Substitutions in an antibody Fv against a Burkholderia acyl-CoA thioesterase

The target was an acyl-CoA thioesterase from Burkholderia ubonensis.

Target sequence: MKQGTILNISRRLVMSKDLNGSHRLFGGTILSWIDEQAYVEAISLLDADNVVTRYISEVEFISGAKVGDVVEVRTVFCKTGRTSITLKVEVFNFTTQKVIATANEVVMVNVDKSGLPLMCKQPHPSVNNDAS

Starting Fv, with heavy and light chains each numbered sequentially: VH: QVQLQQSDAELVKPGASVKISCKASGYDDNDYVMHWVKQKPEQGLEWIGYIILSNGSTKYNEKFKGKATLTADKSSSTAYMQLNSLTSEDSAVYFCKMSDFYYWGQGTTLTVSS VL: DIVMTQSQKFMSTSLGNRVSVTCKASQNIGDSLAWFQQKPGQSPKTLIYSASRRASGVPDRFTGSGSGTDFTLTINNVQSEDLAEYFCQQNIFLTATFGGGTKLEIK

Predicted starting complex, target first:
Amino acid sequence: MKQGTILNISRRLVMSKDLNGSHRLFGGTILSWIDEQAYVEAISLLDADNVVTRYISEVEFISGAKVGDVVEVRTVFCKTGRTSITLKVEVFNFTTQKVIATANEVVMVNVDKSGLPLMCKQPHPSVNNDAS
Amino acid sequence: QVQLQQSDAELVKPGASVKISCKASGYDDNDYVMHWVKQKPEQGLEWIGYIILSNGSTKYNEKFKGKATLTADKSSSTAYMQLNSLTSEDSAVYFCKMSDFYYWGQGTTLTVSS
Amino acid sequence: DIVMTQSQKFMSTSLGNRVSVTCKASQNIGDSLAWFQQKPGQSPKTLIYSASRRASGVPDRFTGSGSGTDFTLTINNVQSEDLAEYFCQQNIFLTATFGGGTKLEIK
């Protein structure tokens, strides 16, 4: 797969549980959205049974969201390693048209049941080649 | 109502530098990304780069690295673009634009002539 | 890098007609596309954002459609003030890449 390939773009609704007591979006919630999207992409691209987050780079928090806003989580393929995949993630407020946050490197590692790094199956340029 | 007010037209000599300003009003100055765009007469729009006003982070189109320098003063809600080592190829209209809802400045015409 | 392509550089039409301006992205960009109108001597004006949403104050005769890689700006009931150049732009991952533009002339 070529570096810079845009992967899935997912949407979600901002709910009251996602906000702090000042009615601002929790930084922890934003991080969970980044991690969850990275997990989903890594499972598919690595044809993995289980992955863990090894590393999330510096996250730039730019803007927020309110209850009822629609948020997009966007991912870009950066590279694969022997046991890992590196992704770039952007969280975008579709409702306000503002970027909420960016993370330039999110590293997901393929692991066995014990949590030890497991060599990835042969990488494929298509997301849907998990049967091969 | 959001408005982007750019500095006046500039007439400069080759080799000089110029600094173009873009002041935002009617908007929260902590929450936006400012893009800069070049347009030569009867040509398309060319992205120069962006600056995140709240923290000063920048990204440049590779073509404009070394030519353009983006800065911001968040206390005055003003973004700046400095263009260095000017040549006639730098003669163009330069726009600032916000990423959110796509607001555009009025443009600043730069003429580089001997 | 994402390349935005507007294959038609010039279009001619008559008042009252419908025209369609096309834009193709080199990758799936979802709905992350805007359309701008630029009249001679003016700055661009936003018509459509998020592929299909009209900006405030834009007449209903402007509609945007498409998603993914293929996008269309449709102008119904063309008016004389629609004499302009029309650009598409993607904005995914804080980048701004523009199509080459389509000049609309009215006979």

All structures, and all verdicts on whether binding rose, fell or held, were computed rather than measured.

We began with heavy N55R + light Q27I + light L94H, and predicted recognition of the target was far poorer than in the starting design, our first incumbent. Heavy Asn55 had hydrogen-bonded to target Glu60. Light Gln27 had bonded to the backbone of target Gly4 and Ile6, which an isoleucine side chain cannot do, and light Leu94 had rested on target Val99. The candidate could not be placed reliably, and no single substitution could be blamed.

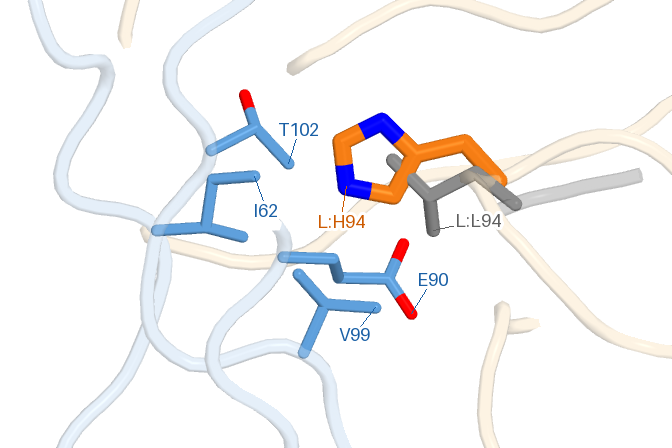
Light L94H near target Ile62, Glu90 and Val99, with the old side chain gray, the new one orange and target residues blue. The close-ups each come from a single predicted structure, whose polar contacts are dashed; the text goes by what most predictions agree on, which may be fewer bonds.

Introducing heavy D100E was predicted to leave binding intact. In CDR-H3, the aspartate had only grazed target Thr96 and Gln97, and the glutamate grazed Gln97 alone. Lengthening an acid at the fringe of the interface apparently mattered little, and we kept the incumbent.

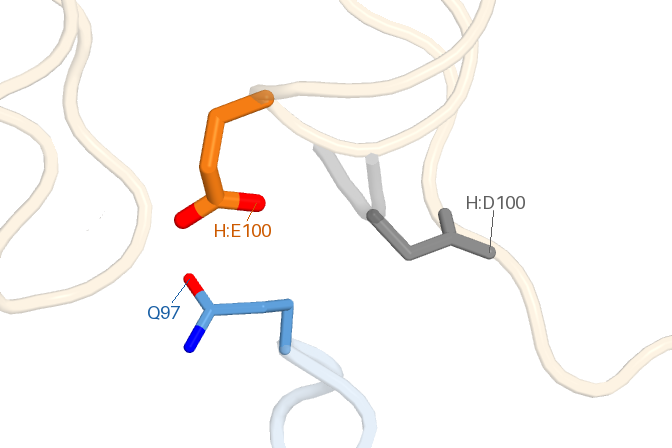
Heavy D100E beside target Gln97, with the old binder laid onto the new pose.

Introduced together, heavy D31F + light G30D + light F93M gave a compromised predicted affinity. Heavy Asp31 had formed a salt bridge with target Lys98, light Gly30 had brushed target Ile9, and light Phe93 had spread across target strand residues including Arg74, Val76 and Lys88. Losing the salt bridge or setting an acid beside isoleucine might have hurt, but no dependable pose emerged to tell us.

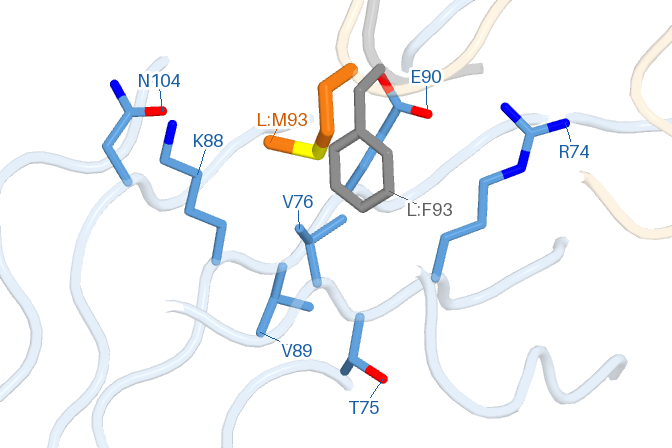
Light F93M with target Arg74, Val76, Lys88 and Glu90.

Heavy D31Q + light Q27L + light Y49R was set against the incumbent, and its computed binding was far inferior. Glutamine lacked the charge to pair with target Lys98, leucine lacked the amide that had reached the target backbone, and arginine replaced a framework ring lying against target Gln97. With the pose uncertain, these remained possible causes only.

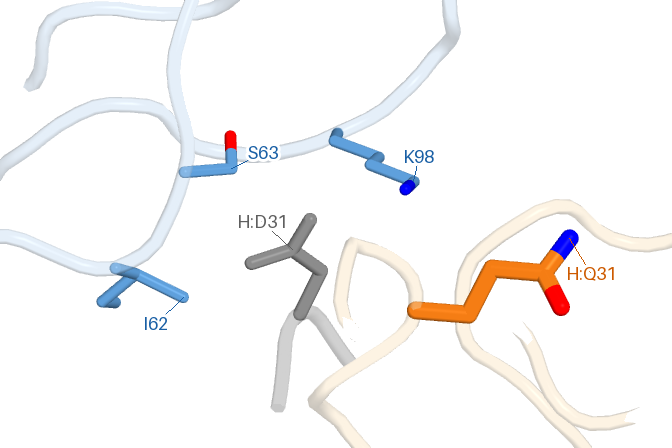
Heavy D31Q near target Ser63 and Lys98, with the variant laid onto the earlier design's pose.

In the heavy D31H + S57Y + F101L variant, predicted recognition was much poorer than in the incumbent. It gave up the acid facing target Lys98, the small serine bonded to target Glu60, and a ring that scarcely reached target Gln97. Again we had no trustworthy pose, and the three effects could not be separated.

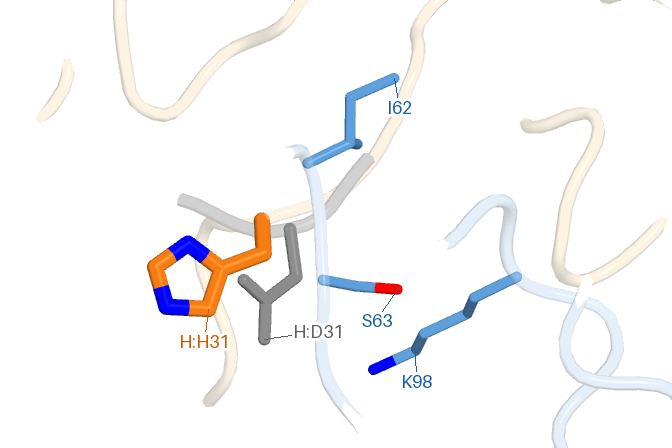
Heavy D31H with target Ile62, Ser63 and Lys98.

Introducing light L94E was predicted to lower binding sharply. This CDR-L3 leucine had packed against target Val99 while its backbone bonded to target Glu90. The new pose was unreliable, but the old one suggested a reason: we had put a negative charge against a hydrophobic side chain and close to another acid.

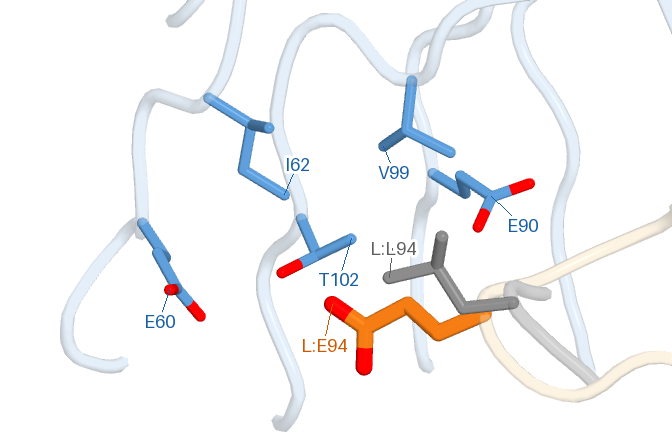
Light L94E among target Glu60, Ile62, Glu90 and Val99.

Introduced into the binder, light G30Y gave an improved predicted affinity. With no side chain, this CDR-L1 glycine had hardly reached target Ile9. Tyrosine lay against target Ile6 and Ile9 and hydrogen-bonded to the backbone of target Leu7. It probably helped by covering unused hydrophobic surface while also satisfying a polar group. This candidate became the incumbent.

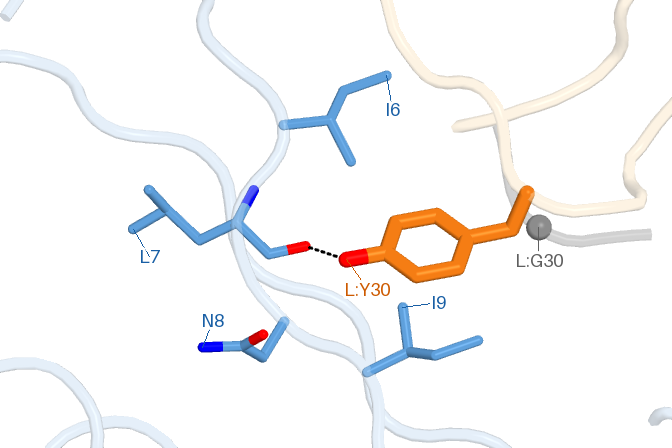
Light G30Y beside target Ile6, Leu7, Asn8 and Ile9.

Light L94M was compared with this new incumbent, and its modelled binding was indistinguishable. Methionine kept the contact with target Val99 and the backbone bond to target Glu90, and also reached target Ile62, while light Tyr30 gained packing against target Leu7. The site seemed to accept another flexible hydrophobic residue, but the added contacts brought no clear benefit, so leucine stayed.

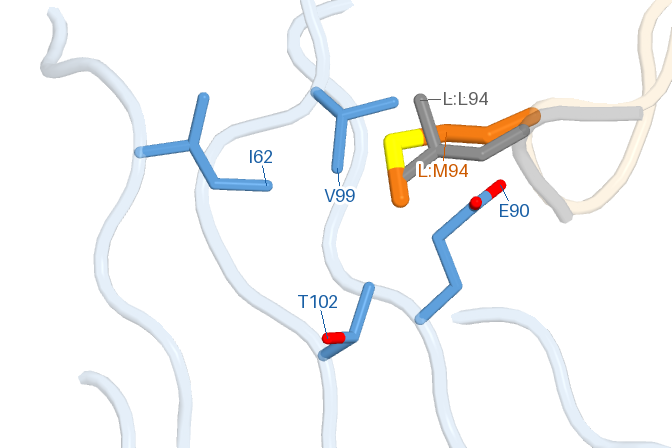
Light L94M with target Ile62, Glu90 and Val99.

In the light I29W + Y30L + F93D variant, predicted recognition fell far below the incumbent's. A bulky tryptophan replaced a residue that just skimmed target Ile6, leucine could not supply tyrosine's hydrogen bond, and aspartate put a charge where a ring had met target Val76 and Glu90. Any of these could have contributed, and no credible pose was found.

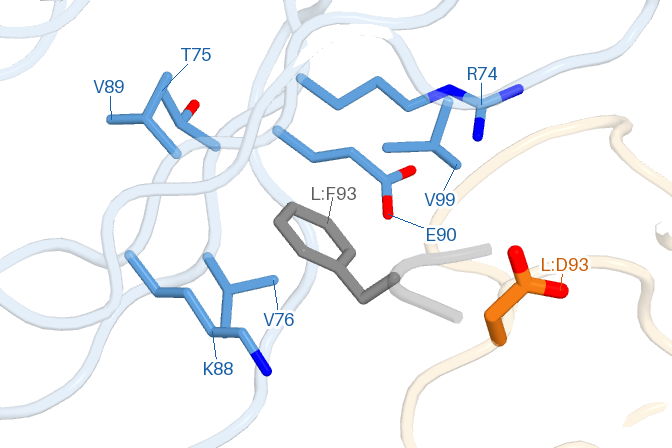
Light F93D near target Arg74, Val76 and Glu90, with the variant laid onto the earlier design's pose.

Introducing heavy N55S + light F93L + light L94M was predicted to raise binding. Heavy Ser55 preserved the hydrogen bond to target Glu60 with a shorter side chain. Light Leu93 touched target Ile6 in place of phenylalanine's broad strand contacts, and light Met94 packed against target Ile62, Glu90 and Val99. Methionine alone had been neutral, so the gain presumably involved the other substitutions, though the contacts did not explain it. All three were carried forward.

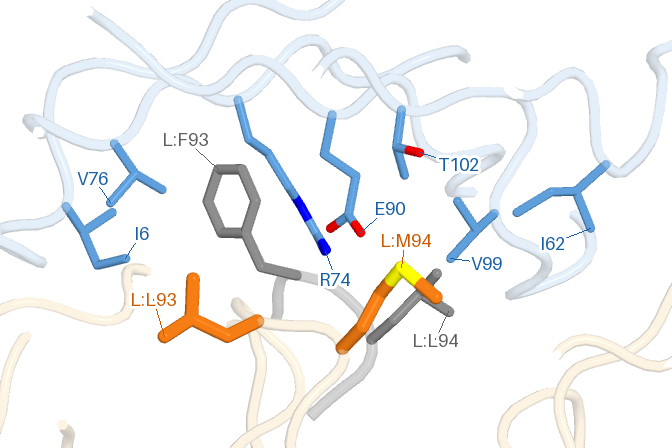
Light F93L + L94M with target Ile6, Ile62, Val76, Glu90 and Val99.

Introduced alone, heavy S57Y gave a severely compromised predicted affinity. The CDR-H2 serine had hydrogen-bonded to target Glu60, whereas tyrosine merely leaned against it. Both carry a hydroxyl, but tyrosine's probably sat too far out to serve the carboxylate. This substitution may also have contributed to the earlier loss with three heavy-chain changes.

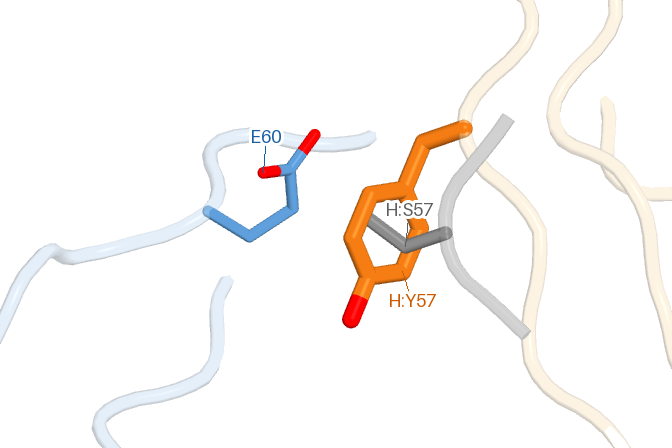
Heavy S57Y beside target Glu60.

Heavy F101L + light D31E + light S32V was set against the incumbent, and its computed binding was superior. Heavy residue 101 went from slight contact to no persistent contact. Light residue 31 lost a salt bridge to target Arg11, but also escaped the like charge of target Glu72. Light Val32 packed against target Arg74, where serine had made a hydrogen bond. Elsewhere, light Ile29 gained target Ile6 and light Leu93 gained target Lys88, while light Asn91 and Ile92 lost their contacts with Arg74. Less repulsion and rearranged packing might explain the gain, but no substitution was isolated. This became the incumbent.

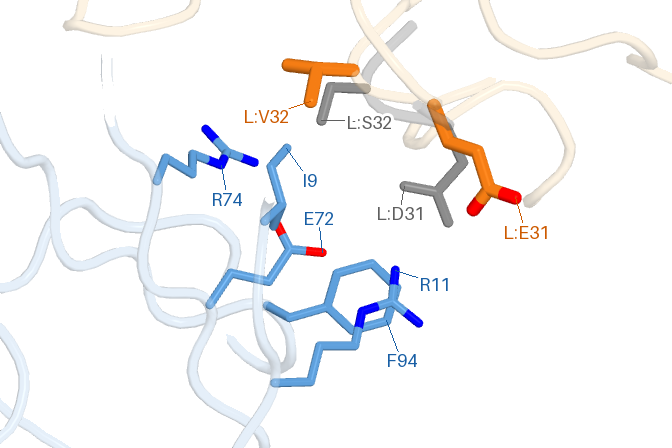
Light S32V + D31E with target Arg11, Glu72, Arg74 and Phe94.

In the heavy D100N variant, predicted recognition equalled the incumbent's. Aspartate had by now come to rest against target Lys98. Asparagine lay against target Gln97 instead, and heavy Val33 picked up target Ile62. The charge here appeared dispensable, but we retained the aspartate.

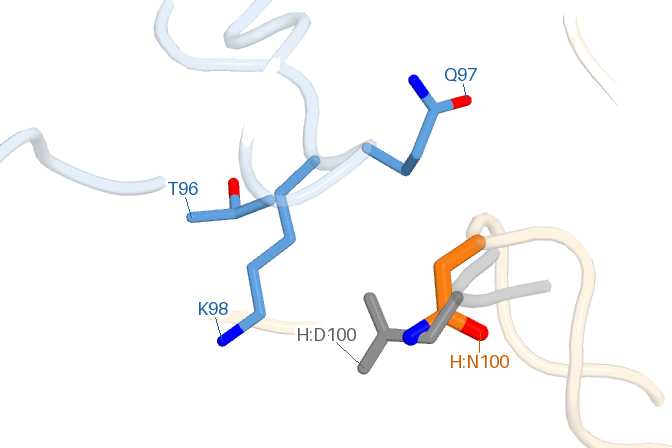
Heavy D100N with target Thr96, Gln97 and Lys98.

Introducing heavy S57N was predicted to leave binding intact. Asparagine kept serine's hydrogen bond to target Glu60, and heavy Val33 again reached target Ile62. Taken with the tyrosine result, this suggested that the position needed a compact hydrogen-bond donor. The incumbent stood.

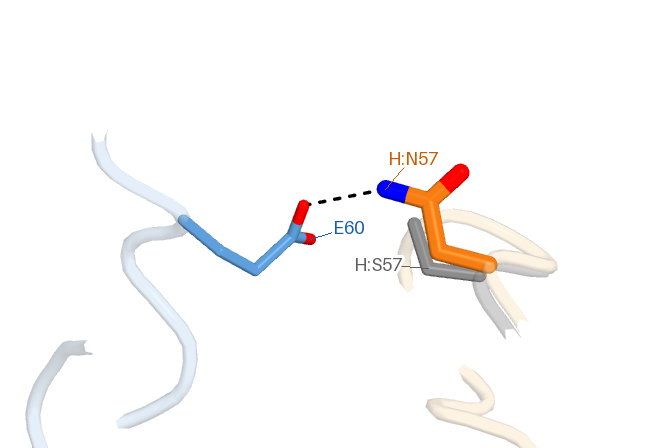
Heavy S57N beside target Glu60.

The best design overall carried heavy N55S + F101L and light G30Y + D31E + S32V + F93L + L94M. Its predicted binding was far better than the starting design's, and its interface was modelled with confidence.

Final sequence: VH: QVQLQQSDAELVKPGASVKISCKASGYDDNDYVMHWVKQKPEQGLEWIGYIILSSGSTKYNEKFKGKATLTADKSSSTAYMQLNSLTSEDSAVYFCKMSDLYYWGQGTTLTVSS VL: DIVMTQSQKFMSTSLGNRVSVTCKASQNIYEVLAWFQQKPGQSPKTLIYSASRRASGVPDRFTGSGSGTDFTLTINNVQSEDLAEYFCQQNILMTATFGGGTKLEIK

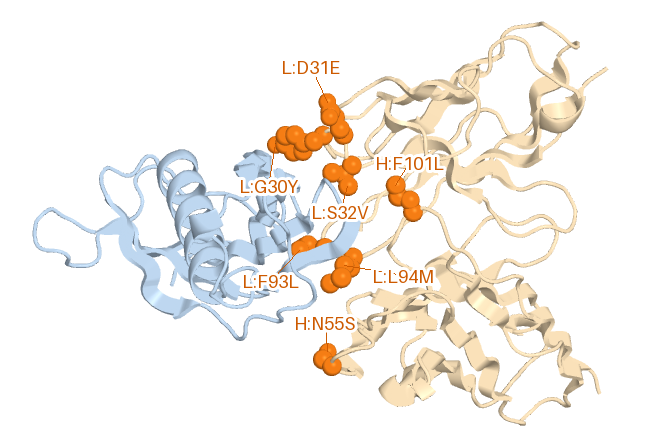
The whole final complex, with the target pale blue, the binder pale orange and side chains that differ from the start as orange spheres.

So what did this target want? The predictions favored tyrosine at light 30, covering target Ile6, Leu7 and Ile9 and bonding to the backbone, which was the only gain traced to one substitution. They favored leucine or methionine at light 94, against target Val99, and small polar donors, serine or asparagine, at heavy 55 and 57, facing target Glu60. Leucine at light 93, finally lying on target Val76, Lys88 and Glu90, and valine at light 32, on target Arg74, were supported only within combinations. Heavy 100 was tolerant.

The predictions most clearly disfavored an acid at light 94 and a bulky ring at heavy 57. More tentatively, they favored keeping light Gln27 for its backbone hydrogen bonds, and the CDR-H1 acids near target Lys98, whose salt bridge ended up with heavy Asp29. Every candidate that replaced light Gln27 or heavy Asp31 fared worse, though always with other substitutions alongside.